The starting design is a 63-residue minibinder set against Tctex1 domain-containing protein 2 from Steinernema, or possibly one domain of that protein. Every structure and every effect on binding described here is a computer prediction, not a measurement.

Target: MQQATEKDPEAERDGFVLRPPPSLKFPKSDAKRRVERVVAEALHDKSYEASAVPQWTEEVAACVRAELADLKLPRYKFVVQVSIGEQRGQGLSINSGVFWDSDTDATVGLLYSRDTFFCQVTIYAVYSY

Starting design: PPPENLFPIKVVALFDYEKDGEIPPQKKTREVEVEKGKEVTLKIPGKLSEDEPVLLEVSIFIH

Folding the sequences together gives this model.
Amino acid sequence: MQQATEKDPEAERDGFVLRPPPSLKFPKSDAKRRVERVVAEALHDKSYEASAVPQWTEEVAACVRAELADLKLPRYKFVVQVSIGEQRGQGLSINSGVFWDSDTDATVGLLYSRDTFFCQVTIYAVYSY
Amino acid sequence: PPPENLFPIKVVALFDYEKDGEIPPQKKTREVEVEKGKEVTLKIPGKLSEDEPVLLEVSIFIH
């Protein structure tokens, strides 16, 4: 004989919102996949052109922010960081860091590297109550 | 030997961020030159929100 107990409306009583957040947590793997796709779509046919790079960074950032908005996560604020530079066969290391102390915040990073340029994208998803 | 006159390498970095109820998001663009074997660190100025002490850093190293 066993008894199953479900977590239910107790999470919402007395003005305290104690909802389980799993469906509303930032979906890191899905977000990375979506962002990789839109970055590649924006840049796959390009070769380095120094005068165009500022416009490319703005276009990539706009595409990424649109993807993040499509996740429908209103409790998150997003920081989108985009870096584009010339690839001349050199090695490249890009690191990013954030001070935070919550497991609800997340960071996602990716590097899109082509023969003549690289594009690094970092997303910081900051949970806001 | 590789041509050393190709350094520094220019990197355009953009930060697009939401700040405490501001619409639309703010953008900050930095253009930096990265020298061979040197690290460049870019920081967002200020905090994202009053209650979220967030320091955003991007470090770029080209070797």

The binder attaches edge to edge, strand against strand. Its first strand pairs with the target backbone from Phe78 to Ile84, laying side chains against the helix that carries target Thr57 and Arg65. Its fourth strand pairs with the target from Gly91 to Gly97. This design is the first incumbent.

Trial 1 combines V12P and L48F. Binder Val12 lies against target Val53 and Thr57 and shares backbone hydrogen bonds with Ile84, while binder Leu48 touches target Val79. The variant is predicted to bind far worse, and the model cannot place it reliably. Proline lacks the amide hydrogen used in strand pairing, a likely cause, although the bulkier Phe48 may contribute.

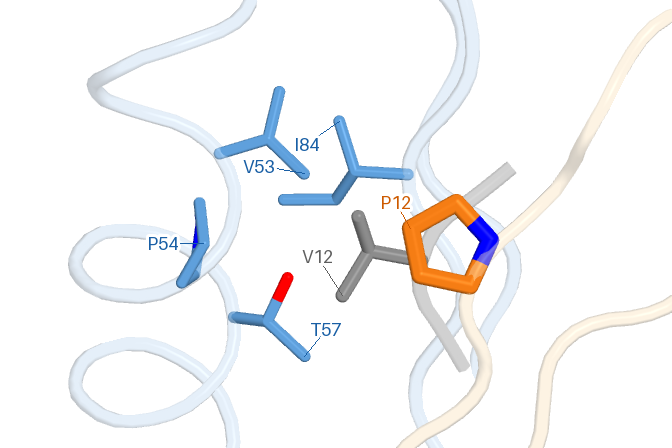
V12P near target Val53, Pro54, Thr57 and Ile84, with the old side chain gray, the new one orange and target residues blue. Throughout, dashed lines are the polar contacts of just the one model drawn; some don't hold up in repeat predictions, and the text doesn't count them.

Trial 2 makes F15R and I62E, where binder Phe15 rests on target Gln81 and binder Ile62 on target Gln90. Together they are predicted to impair binding severely. No dependable binding geometry emerges. Burying charges in place of hydrophobic side chains could be costly, but the two effects cannot be separated.

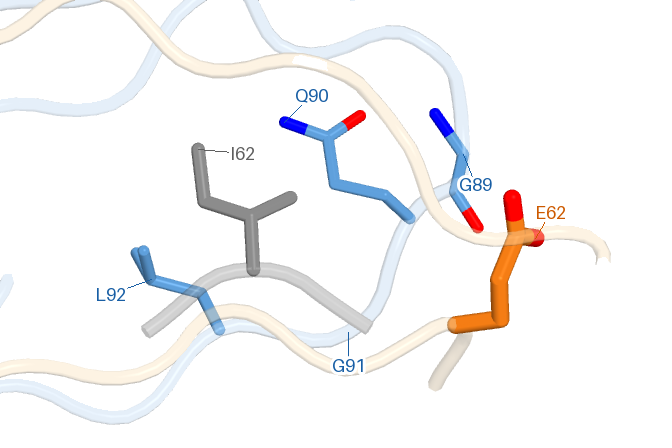
I62E, with the variant laid onto the earlier pose, beside target Gly89, Gln90, Gly91 and Leu92.

Trial 3 is S59V, at a fourth-strand serine whose backbone pairs with target Asn95. Predicted binding is essentially unchanged. Valine keeps the pairing, suggesting that the main chain does the work here.

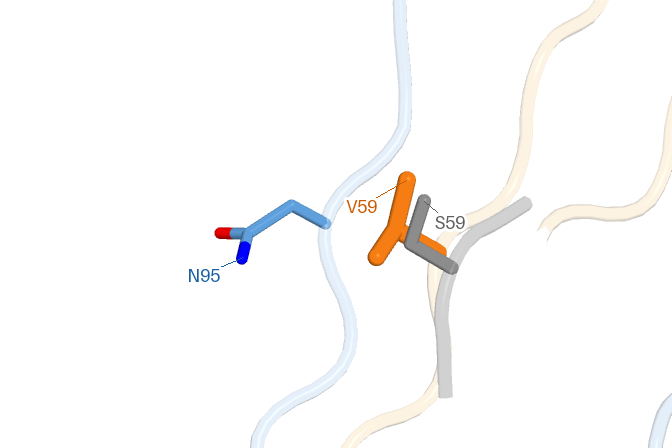
S59V beside target Asn95.

Trial 4 pairs K27Y with I62D. Binder Lys27 has no lasting contact with the target, and Ile62 leans on target Gln90. By the model, this variant is less likely to bind. Tyr27 stays clear of the target, Asp62 only grazes target Gly91, and binder Glu18 loses its hydrogen bonds to target Phe78. New contacts with target Trp100 do not appear to compensate. As in trial 2, an acid at position 62 is a suspect, though it is not tested alone.

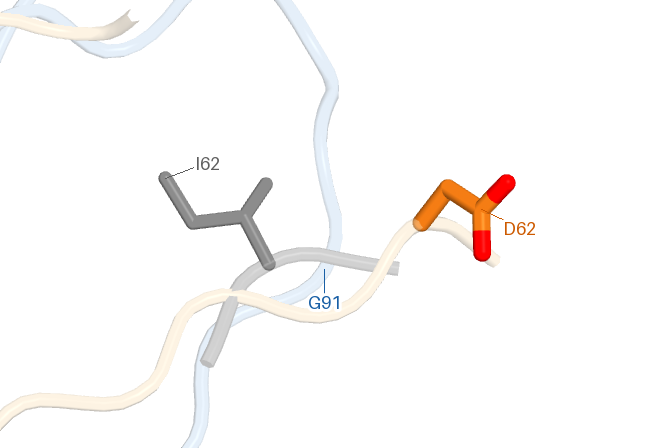
I62D near target Gly91, with the old binder laid onto the new pose.

Trial 5 introduces F15L and I60L. Binder Phe15 contacts target Gln81, and binder Ile60 just brushes target Leu92, Ser93 and Ile94. The model expects about the same binding. Leu15 reaches target Val79 as well as Gln81, and Leu60 settles against target Ile94. Both sites stay hydrophobic, which may explain the tolerance.

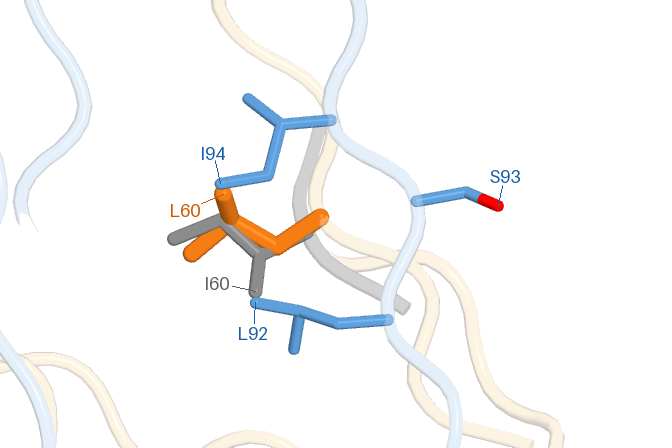
I60L alongside target Leu92, Ser93 and Ile94.

Trial 6 brings E18L, S49Q and H63T. Binder Glu18 forms a salt bridge with target Arg65, touches Lys77 and hydrogen-bonds to the Phe78 backbone through both main chain and side chain. Binder Ser49 skims target Lys77, and binder His63 pairs with and rests on target Gly91. The set is predicted to impair binding. Leu18 and Thr63 keep their backbone pairing, and Gln49 gains a hydrogen bond to target Ser128. Leucine cannot supply the salt bridge or the side-chain hydrogen bond, a plausible but unproven explanation.

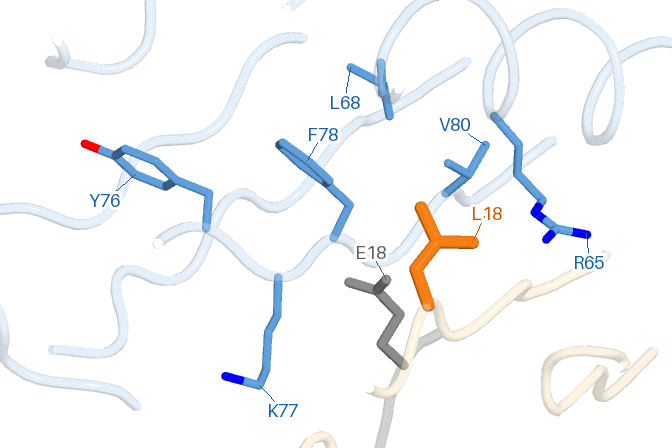
E18L among target Arg65, Leu68, Tyr76, Lys77, Phe78 and Val80.

Trial 7 tests F7N, D20E and E52W. Binder Phe7 lightly touches target Arg88, binder Asp20 makes a salt bridge with target Lys77, and binder Glu52 has no regular partner. The predicted effect is neutral. Asn7 hydrogen-bonds to target Arg88 through its backbone, Glu20 loses the salt bridge, and Trp52 scarcely reaches target Ser128. These peripheral changes may be minor or may cancel.

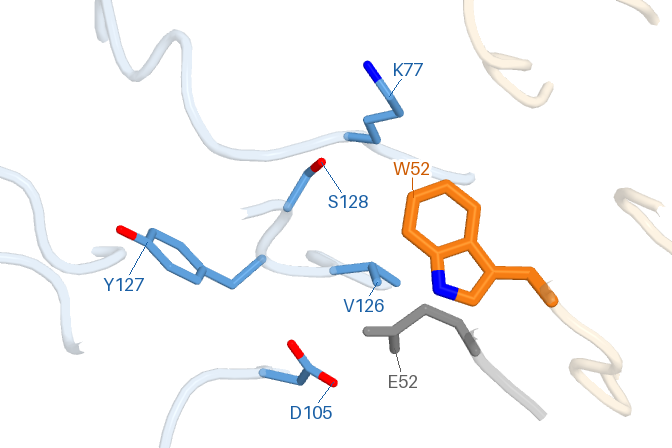
E52W near target Lys77, Asp105, Val126, Tyr127 and Ser128.

Trial 8 shortens a binder acid with E57D, where the backbone pairs with target Gly97. Binding is predicted to stay level. Asp57 retains the pairing and adds hydrogen bonds to target Gly97 and Tyr124, which perhaps only replace bonds to water.

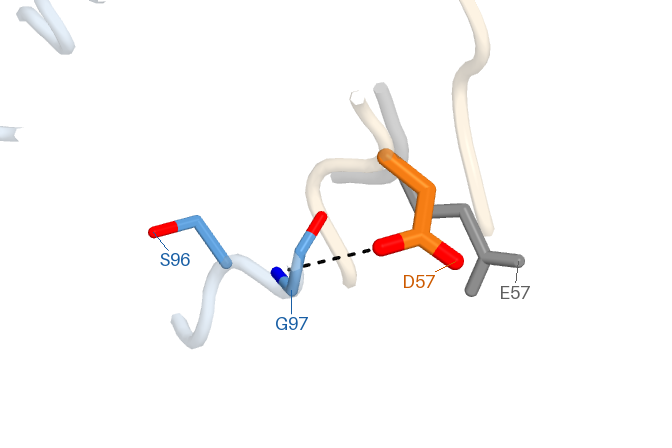
E57D beside target Ser96 and Gly97.

In trial 9, L55W replaces a binder leucine lying against target Phe99. The variant is about as likely to bind, by the model. Trp55 keeps that contact and adds backbone pairing with Phe99, while binder Leu48 leaves target Val79. The site seems to have room for a large ring without needing one.

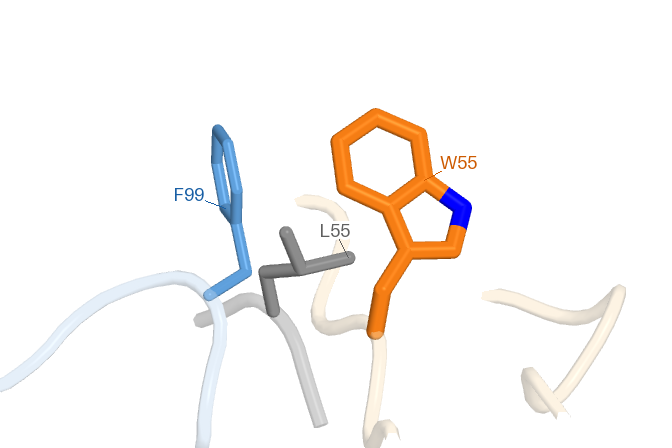
L55W next to target Phe99.

Trial 10 is Y17R, at a binder tyrosine covering target Val79. The prediction hardly moves. Arg17 also touches Val79, probably through its aliphatic stem, and the salt bridge from binder Asp20 to target Lys77 disappears at no evident cost.

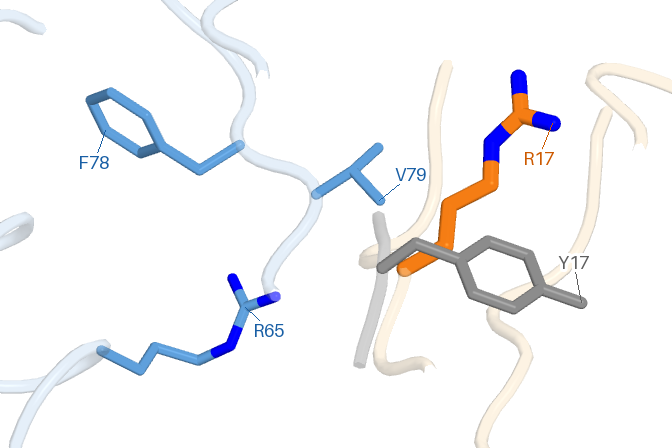
Y17R near target Arg65, Phe78 and Val79.

Trial 11 joins I9Y and K10E. Binder Ile9 contacts target Arg88 and Gln90, while binder Lys10 makes only glancing contact with target Tyr48 and the stretch from Ile84 to Glu86. This variant is predicted to bind far better and becomes the incumbent. The pose shifts as the first strand slides by two residues. Glu10 takes over from Val12 in pairing with target Ile84 and lies against target Val53, Pro54 and Thr57. Tyr9 meets target Gly85, Leu92 and Phe118, and binder Phe7 now covers Arg88 and Gln90. The new register probably fits better, perhaps helped by removing a lysine from beside the helix.

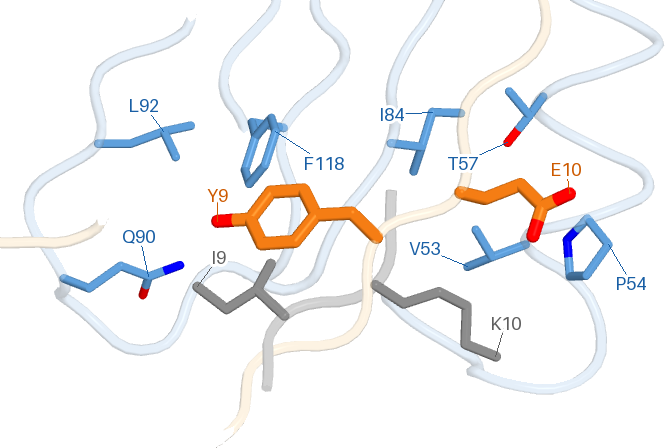
K10E and I9Y, with the old binder laid onto the new pose, near target Val53, Pro54, Thr57, Ile84, Gln90, Leu92 and Phe118.

Trial 12 makes D16A. In the shifted pose, binder Asp16 has the role Glu18 once had, with a salt bridge to target Arg65, contact with Lys77 and hydrogen bonds to the Phe78 backbone. The substitution is predicted to impair binding. Ala16 preserves the main-chain pairing but loses the salt bridge and the side-chain hydrogen bond, and binder Glu18 loses its salt bridge to target Lys77. Together with trial 6, this suggests that the site wants a carboxylate, whichever binder position provides it.

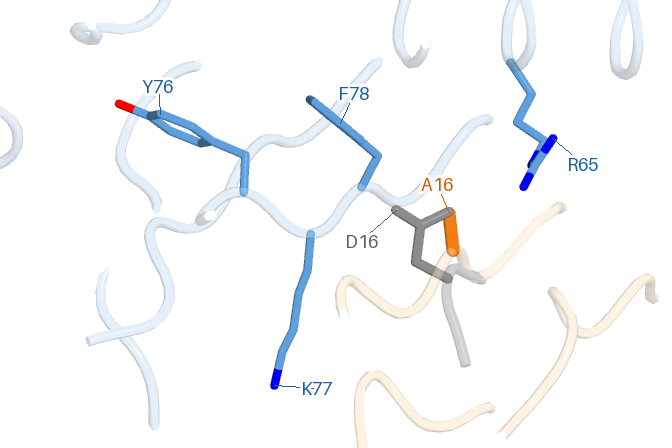
D16A among target Arg65, Tyr76, Lys77 and Phe78.

Trial 13 is Y9I, restoring isoleucine where the binder tyrosine touches target Gly85, Leu92 and Phe118. The result is predicted to bind better and is the new incumbent. Ile9 keeps only the Phe118 contact, and the backbone of binder Pro3 gains a hydrogen bond to target Arg88. A compact, strand-favoring side chain may fit more easily. Since this design differs from the start only by K10E, that substitution is enough for the large predicted gain.

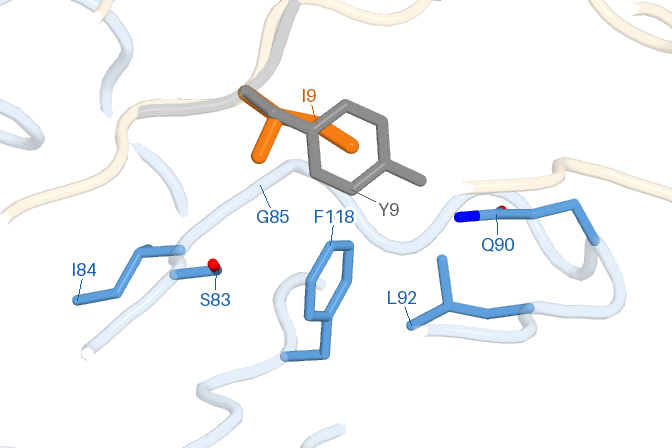
Y9I near target Ser83, Ile84, Gly85, Gln90, Leu92 and Phe118.

Trial 14 tries H63T alone. Binder His63 now pairs with target Gly91, rests on Gly91 and Leu92, and hydrogen-bonds to Ser93. The model finds no real difference in binding. Thr63 retains only the backbone pairing, so the histidine side chain appears dispensable.

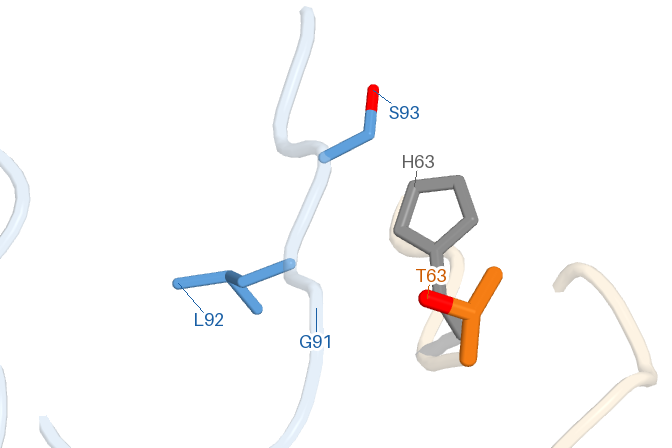
H63T beside target Gly91, Leu92 and Ser93.

Trial 15 combines P24K, T29V and H63F. Binder Pro24 has no persistent target contact, binder Thr29 grazes target Glu58, and His63 sits against target Gly91, Leu92 and Ser93. The combination is predicted to improve binding, and all three substitutions carry into the incumbent. Phe63 keeps the Gly91 and Leu92 contacts but gives up the Ser93 hydrogen bond, while Lys24 and Val29 make no stable target contact. Binder Leu14 and Pro25 come to touch target Arg65, and binder Leu48 reaches target Val126. Hydrophobic cover from Phe63 or a steadier second strand could be responsible, but no substitution is isolated.

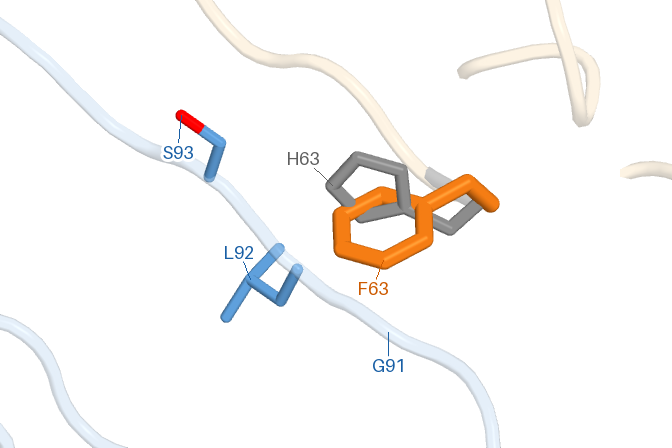
H63F beside target Gly91, Leu92 and Ser93.

Trial 16 makes V12R and S59V. Binder Val12 pairs with target Val82 and lies against Thr57, Glu58 and Ala61, and binder Ser59 pairs with target Asn95. Predicted binding is comparable, so the incumbent stands. Both new residues preserve those contacts, though binder Lys27 withdraws from target Glu58. Unlike proline, arginine can still pair as a strand, and its stem probably stands in for valine.

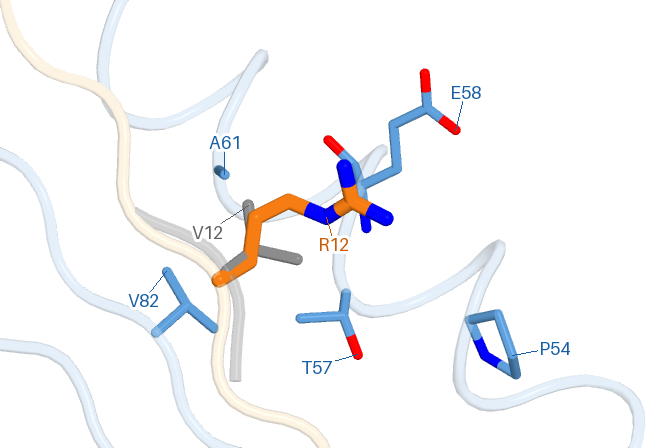
V12R near target Pro54, Thr57, Glu58, Ala61 and Val82.

The best design overall comes from trial 15. It carries K10E, P24K, T29V and H63F, has a confidently modelled interface, and is predicted to bind far better than the start.

Final design: PPPENLFPIEVVALFDYEKDGEIKPQKKVREVEVEKGKEVTLKIPGKLSEDEPVLLEVSIFIF

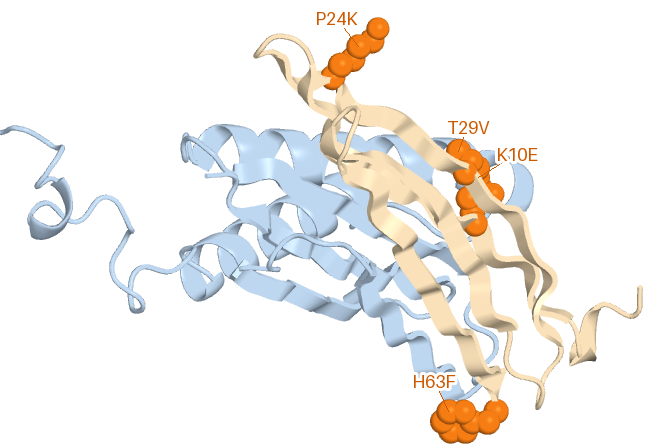
The whole final complex, with the target pale blue, the binder pale orange and side chains that differ from the start as orange spheres.

The predictions favor a binder that pairs with both target strands. On one side, binder positions 10, 12, 14 and 16 pair with target Ile84, Val82, Val80 and Phe78. The clearest side-chain preferences are glutamate over lysine at 10, an acid at 16 facing target Arg65, and isoleucine over tyrosine at 9 against target Phe118. On the other side, binder positions 55, 57, 59, 61 and 63 pair along the target from Phe99 to Gly91, and the side chains tried at 55, 57 and 59 make little difference. Phenylalanine at 63, with Lys24 and Val29, is favored as a set. Removing the acid at target Arg65 is disfavored. Proline within the paired first strand and charges replacing the hydrophobic residues at 15 or 62 also look best avoided, although that evidence comes only from combined substitutions in the earlier pose.